The target is a bacterial helix-turn-helix domain protein.

Target sequence: MIQLDIVFGAPVRYIQSMAEEIKRLFTVNEACTYLSISRMSLYRMMERKEIAPVKIGNRTLFDKRDLDEFIEKAKK

Starting antibody Fv, numbered sequentially along each chain: VH: QVQLVESGAEVKKPGSSVKVSCKASGGTFSSYYISWVRQAPGRGLEWMGRFDAQDDDTNYAQNFPGRVTITADKSTSTVYMELRSLTSDDTAVYYCARDEDYGVIDVWGQGTMVTVSS VL: AIRMTQSPSTLSASVGDRVTITCRASQTINRDLAWYQQKPGKAPKLLIYDASKLQSGVPSRFSGSGSGTEFTLTISSLQPDDFATYYCQQEDSSGLFTFGQGTRLEIK

A model of the two together, with the target as the first chain:
Amino acid sequence: MIQLDIVFGAPVRYIQSMAEEIKRLFTVNEACTYLSISRMSLYRMMERKEIAPVKIGNRTLFDKRDLDEFIEKAKK
Amino acid sequence: QVQLVESGAEVKKPGSSVKVSCKASGGTFSSYYISWVRQAPGRGLEWMGRFDAQDDDTNYAQNFPGRVTITADKSTSTVYMELRSLTSDDTAVYYCARDEDYGVIDVWGQGTMVTVSS
Amino acid sequence: AIRMTQSPSTLSASVGDRVTITCRASQTINRDLAWYQQKPGKAPKLLIYDASKLQSGVPSRFSGSGSGTEFTLTISSLQPDDFATYYCQQEDSSGLFTFGQGTRLEIK
């Protein structure tokens, strides 16, 4: 590393990069908003195994990378 | 088996507010979506808003601007709907309802009649 | 907000008839539609979700079809228990629910 400004053990540039990636897990509502689809469509996608949920306790969540991957496939 | 039990019927004057409660039993409350749907006599169903117990979030219908507040007490598995600035047009049965994963309602409360009269 | 319009508003029919109720969305909702039945003095009951999937315990004489903006609920052979009001419903990507205005199915 050539130069870093540090805030409690993290460089400022890395803090901005971490903030952009902190939102890794999306709730059902957030995933619906992100993909511009209904809950019914999102659960249909899960039934067809087009996307896999991340279960943490009783929460149903979605990895942003998987949502982005789905978007990339839909471009074709 | 999930059950929803609402508070009793209410008679209110115009300009006042009403707060209806909905107690859930069965299942895991922290995974529920609880919607409020009303129905005026002889009229259709009108969605009012939803509480998301997973994420402690609320959504509101656009046709009640600033008049509806939905809250919850997770320790008692109870959701509340408060409707303010009542008029006679607000006379209706108020249902709480669990909307499940597909965004459809599979469990309904018994309904709470709210009558607004001079 | 997406508008849901049902037709007809009222339908008179006899036991044994085949009846069809239509729901139109103001914009495409793909297959994201549910149907409910409501009898007087009772809470509504879910019949169909995902445009065509029957809820558990719903008789097979009920069927749903459609996609995009136009959807139908069909009862293949009307029974006395089927006289009720029927509602369509969707949820958009922002989580807003919209019901159709209802179709009252009454005995002829």

The structures and binding changes described here are computational predictions, not experimental observations.

## Design 1: heavy Q54E + D57E + G103P

In CDR-H2, heavy Q54 rests against target R59 and hydrogen bonds to the backbone of target T60. Heavy D57 only grazes target N29, as heavy G103 in CDR-H3 does target R39. The design is predicted to bind more weakly, so the starting antibody remains the current lead.

Heavy P103 gains contact with target R39, M40 and Y43, but heavy E57 adds nothing, heavy E54 loses the hydrogen bond, and neighboring heavy D55 loses its salt bridge to target R59. Glutamate lacks glutamine's hydrogen bond donor, and the CDR-H2 losses probably outweigh the new packing.

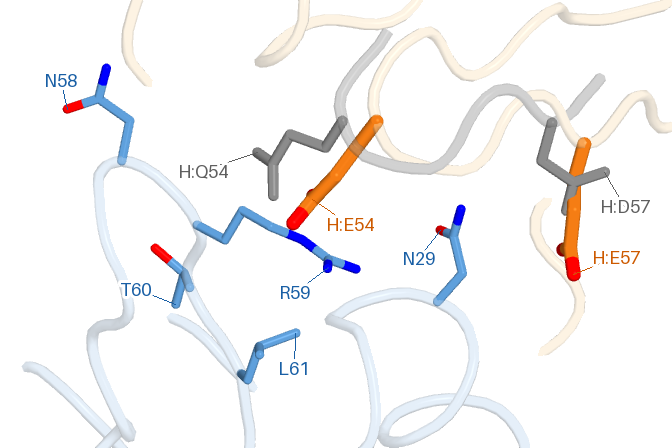
Heavy Q54E + D57E near target N29 and N58 to L61, with old side chains gray, new ones orange and target residues blue. Only one of the repeated predictions is pictured each time, with dashes for its possible hydrogen bonds; the text follows the consensus of the predictions, so the two can differ.

## Design 2: heavy S31L + light R31A

Heavy S31 in CDR-H1 contacts target N58. Light R31 in CDR-L1 makes a backbone hydrogen bond to target R44, while its positive charge sits near target R44 and R48. Predicted affinity falls, and neither swap is kept.

Heavy L31 reaches target R59 as well, and light A31 keeps the backbone bond without the repulsion. However, heavy S30 and Q54 lose their hydrogen bonds to target N58 and T60. Those losses may matter more than the bonds gained elsewhere.

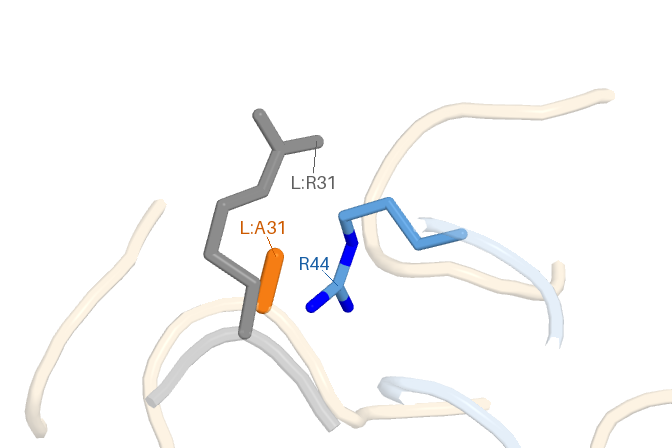
Light R31A beside target R44.

## Design 3: heavy Y102P + G103P

Heavy Y102 lies against target M40 and Y43 and hydrogen bonds to target E47, while heavy G103 hardly reaches target R39. This pair is expected to make a much stronger binder and becomes the current lead.

Heavy P102 keeps only the target Y43 contact, but heavy P103 nestles against R39, M40 and Y43 on that same target helix. Proline rings offer compact nonpolar surface and restrict the backbone, so they may hold CDR-H3 in a shape that fits. Neither swap is tested alone, and G103P also appears in design 1, so the credit goes to the pair.

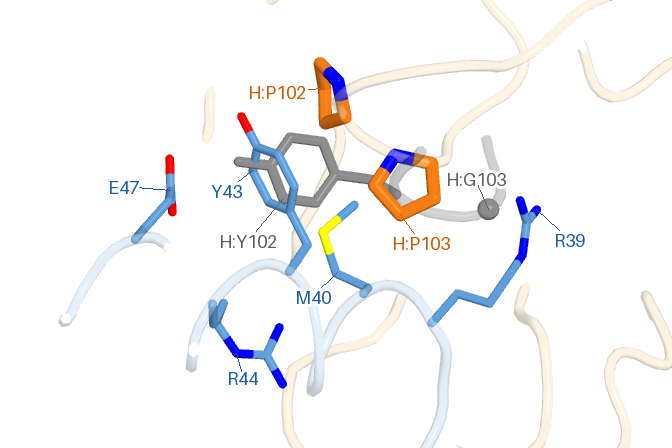
Heavy Y102P + G103P with target R39, M40, Y43, R44 and E47.

## Design 4: light R31D + K53Q

Light R31 faces the like charges of target R44 and R48, and light K53 in CDR-L2 forms a salt bridge with target E47. The result is a far poorer predicted binder, and the lead is unchanged.

No reliable binding arrangement emerges, so there are no new contacts to read. Aspartate looks sensible opposite two arginines, but any benefit may be outweighed by losing the salt bridge or disturbing CDR-L1.

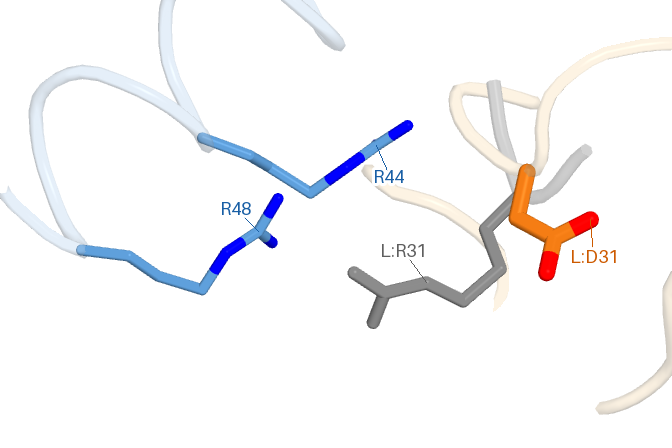
Light R31D laid onto the earlier design's pose, beside target R44 and R48.

## Design 5: heavy Q54F + D55S

Heavy Q54 bonds to the target T60 backbone, and heavy D55 touches target T27 and pairs with target R59. These swaps are predicted to diminish binding sharply and are dropped.

The antibody's position becomes uncertain. Phenylalanine's side chain cannot hydrogen bond and serine has no charge, so CDR-H2 plausibly loses both of its polar links to the target strand.

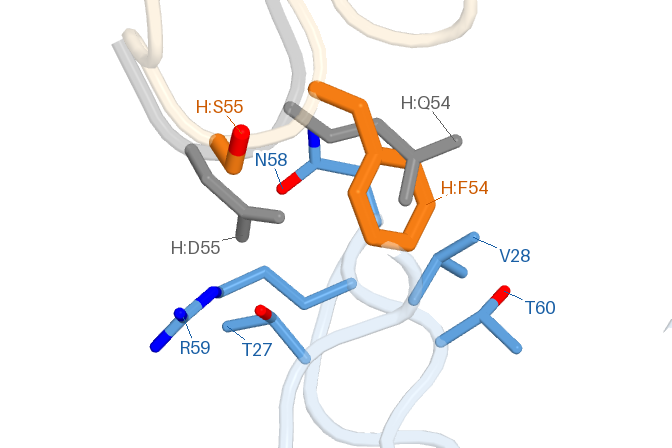
Heavy Q54F + D55S on the earlier pose, with target T27, V28, N58, R59 and T60.

## Design 6: heavy Y33F + light N30T + E91G

Heavy Y33 and light E91 in CDR-L3 both press against target R39, with the glutamate also forming a salt bridge. Light N30 only brushes target S41 and R44. Predicted affinity falls steeply, leaving design 3 in front.

The complex cannot be modelled with confidence. Glycine removes both charge and packing beside target R39, making it the likeliest culprit, though the other swaps may contribute.

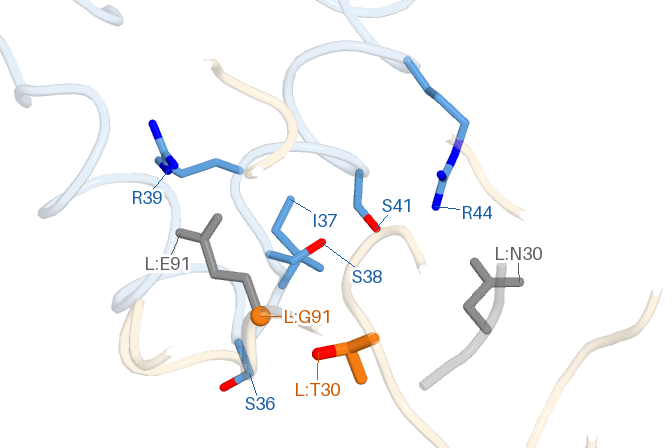
Light N30T + E91G on the earlier pose, near target S36 to R39, S41 and R44.

## Design 7: heavy P103G + light S93Y

Heavy P103 contacts target R39, M40 and Y43, and light S93 sits against the target loop at S36 and I37. The design is expected to be a much weaker binder and is set aside.

Its contacts are too uncertain to interpret. Glycine presumably gives up the proline's packing and stiffness, while tyrosine may be too large for the serine's place.

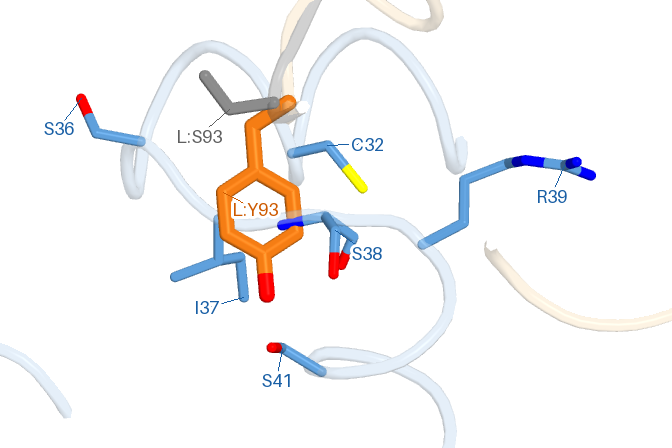
Light S93Y on the earlier pose, with target C32, S36 to R39 and S41.

## Design 8: heavy D55E + light D50A

Both aspartates form salt bridges, heavy D55 with target R59 and light D50 with target R44. Light D50 also lies against target M40. The pair is predicted to bind far more weakly and is not kept.

No dependable complex results. Alanine cannot pair with arginine, and glutamate's extra carbon could misplace an otherwise suitable charge.

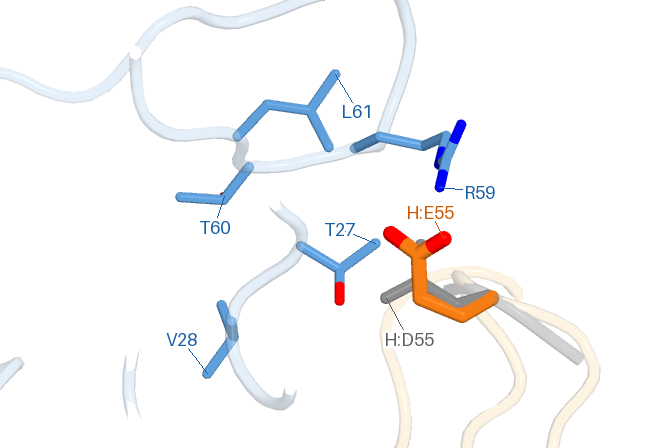
Heavy D55E on the earlier pose, near target T27, V28 and R59 to L61.

## Design 9: light Y49L + D50Y + E91W

Light Y49, a framework residue, skims target M40, while light D50 and E91 pair with target R44 and R39, respectively. Predicted affinity falls a long way, so the current lead stands.

The binding geometry is unresolved. Aromatic rings can stack on arginine, but here they probably add too much bulk while removing two salt bridges.

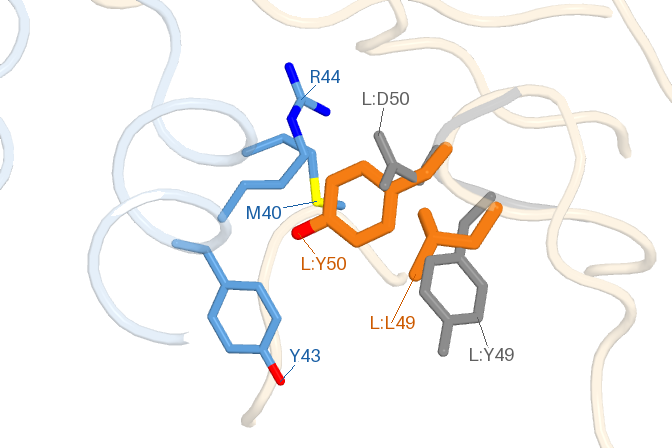
Light D50Y + Y49L on the earlier pose, facing target M40, Y43 and R44.

## Design 10: heavy Y33E + P102F

Heavy Y33 leans on target R39, and heavy P102 on target Y43. This is a much poorer predicted binder and goes no further.

With no trustworthy placement, the cause is a guess. Target R39 already has two acidic partners, so a third may be worth less than the tyrosine ring. Phenylalanine may also loosen CDR-H3.

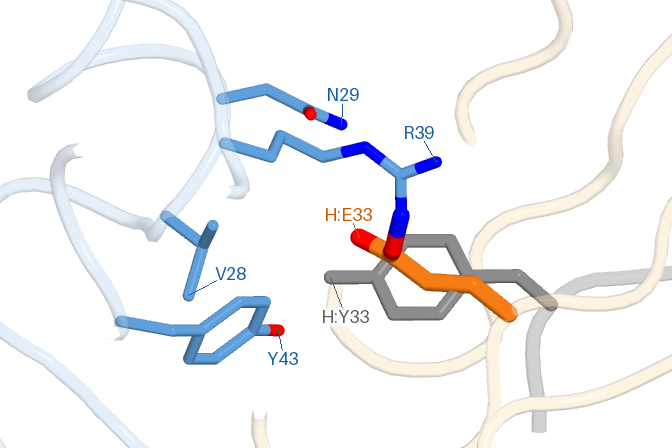
Heavy Y33E with target V28, N29, R39 and Y43.

## Design 11: light E91Y + S94G

Light E91 packs and pairs with target R39, whereas light S94 has no consistent target contact. The swaps are predicted to diminish binding greatly and are discarded.

The antibody finds no convincing position. Glycine, tryptophan and now tyrosine at light 91 all accompany large predicted losses, which suggests the negative charge matters, although each comes with other swaps.

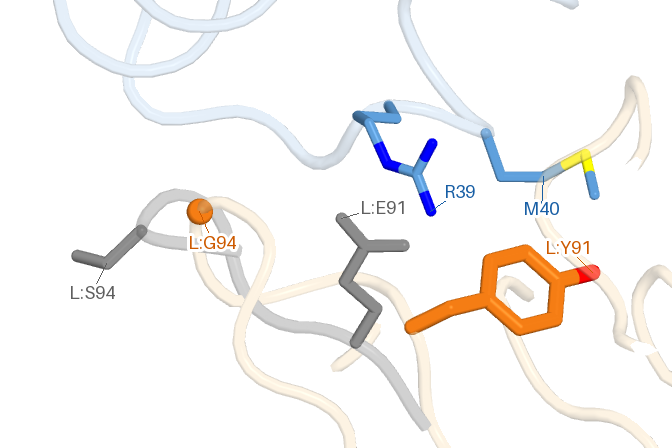
Light E91Y + S94G on the earlier pose, near target R39 and M40.

## Design 12: heavy D55F + light R31N + S93R

Heavy D55 pairs with target R59, light R31 lies near target R44 and R48, and light S93 touches target S36 and I37. A far weaker binder is expected, and the lead holds.

The modelled interface is unreliable. Phenylalanine rules out the salt bridge, and light R93 brings bulk and positive charge toward an arginine-rich surface. Either could be costly.

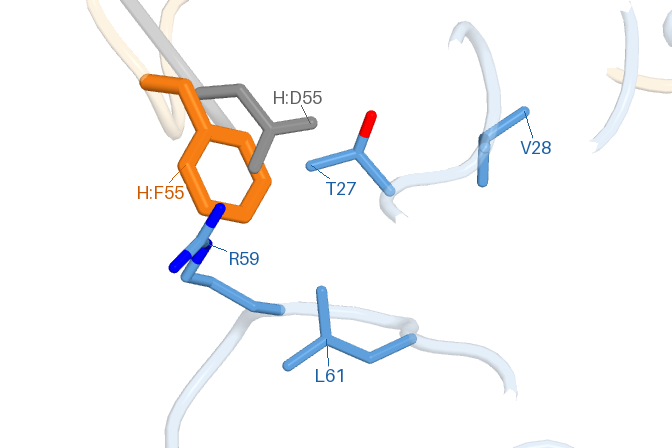
Heavy D55F on the earlier pose, with target T27, V28, R59 and L61.

## Design 13: heavy S31N + D99T + light R31K

Heavy S31 now makes only glancing contact with target N58, heavy D99 forms a salt bridge with target R39, and light R31 neighbors target R44 and R48. Predicted affinity falls heavily, so none of these carries forward.

The complex is again poorly defined. The two swaps at position 31 are chemically mild, which points tentatively to the charge removed at heavy 99.

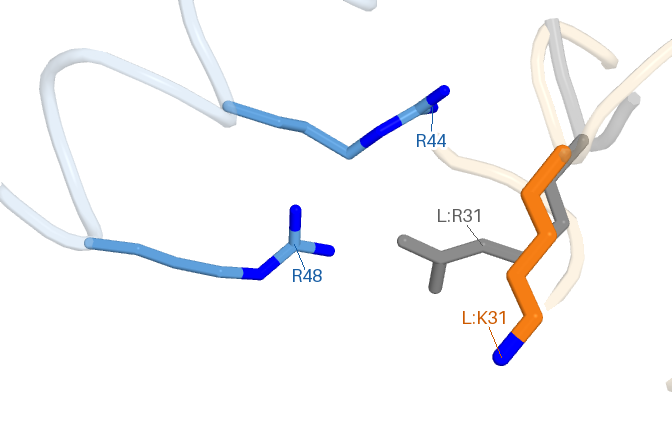
Light R31K next to target R44 and R48.

## Design 14: heavy P102F + light R31I + S93Y

Heavy P102 contacts target Y43, light R31 faces target R44 and R48, and light S93 meets target S36 and I37. The design is predicted to bind much more weakly and is dropped.

There is no credible structure to explain why. Heavy P102F and light S93Y each appear in an earlier large predicted loss, hinting that big rings fit poorly at these sites.

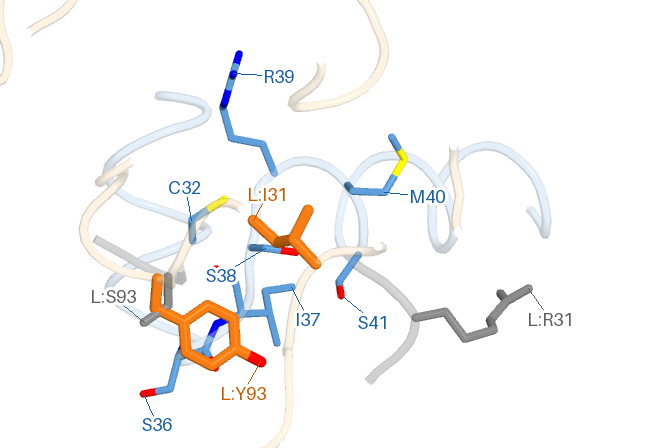
Light S93Y + R31I on the earlier pose, with target C32 and S36 to S41.

## Design 15: heavy D101P + P102I

Heavy D101 and P102 both rest on target Y43. Swapping them gives a far poorer predicted binder, and design 3 stays the current lead.

Heavy P101 only skims target Y43, and heavy I102 merely brushes target M40. Shifting the proline pair by one position probably reshapes the loop and weakens its hold on the helix. Light R31 also leaves its like-charged neighbors, apparently without making up the loss.

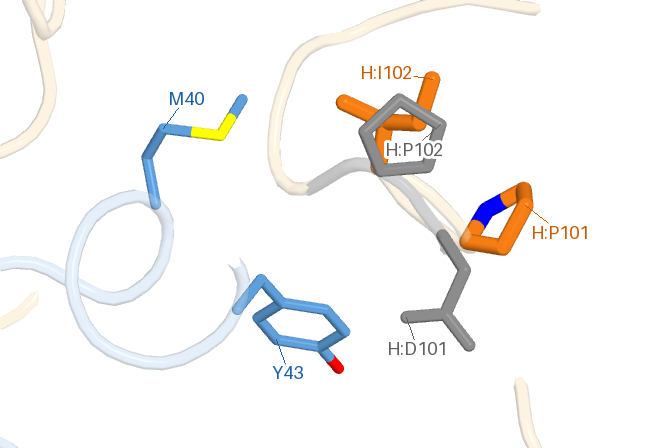
Heavy P102I + D101P beside target M40 and Y43.

## Design 16: heavy R50T + D57E + D101R

Heavy R50 puts a positive charge near target R39, heavy D57 grazes target N29, and heavy D101 contacts target Y43. The combination is predicted to boost binding and becomes the current lead.

Heavy T50 makes no steady target contact, so that repulsion is gone. Heavy E57 hydrogen bonds to target N29, which it does not do in design 1, and heavy R101 keeps the target Y43 contact. Heavy Q54 also gains packing against target R59.

There are costs: heavy E57 and R101 approach the like charges of target E30 and K55, and light K53 loses its salt bridge. Relief around target R39 and the new hydrogen bond plausibly outweigh these, but no swap is isolated.

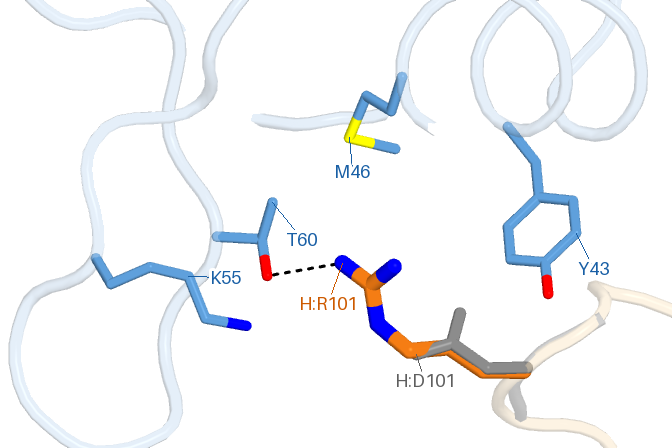
Heavy D101R with target Y43, M46, K55 and T60.

## What the predictions favor

Design 16 is the best overall, carrying heavy R50T + D57E + D101R + Y102P + G103P. It is expected to be a much stronger binder than the start, with moderate confidence in its modelled interface.

Final sequence: VH: QVQLVESGAEVKKPGSSVKVSCKASGGTFSSYYISWVRQAPGRGLEWMGTFDAQDDETNYAQNFPGRVTITADKSTSTVYMELRSLTSDDTAVYYCARDERPPVIDVWGQGTMVTVSS VL: AIRMTQSPSTLSASVGDRVTITCRASQTINRDLAWYQQKPGKAPKLLIYDASKLQSGVPSRFSGSGSGTEFTLTISSLQPDDFATYYCQQEDSSGLFTFGQGTRLEIK

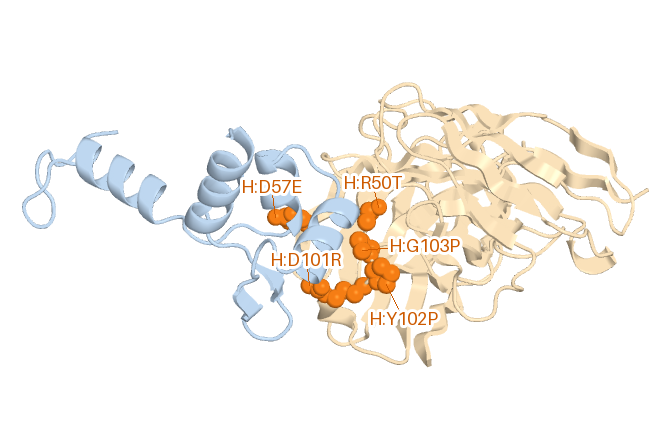
The final complex, with the target pale blue, the binder pale orange and side chains that differ from the start as orange spheres.

The predictions favor acidic partners for three target arginines: heavy D99 and light E91 for R39, light D32 and D50 for R44, and heavy D55 for R59. They also favor compact, rigid rings at heavy 102 and 103 against target M40 and Y43, with heavy Y33 flanking target R39.

Around the edges, the preferred side chains are polar. Heavy S30, Q54 and E57 hydrogen bond to target N58, T60 and N29, respectively, and small light S93 fits against target S36 and I37.

Avoid removing those acids, putting bulky rings in place of the acids or small contact residues, or shifting the proline pair. Positive charge near target R39 looks unhelpful, but not every like-charge contact needs fixing, since no design replacing light R31 raises predicted affinity. Because every design combines swaps, these preferences for single positions remain inferences.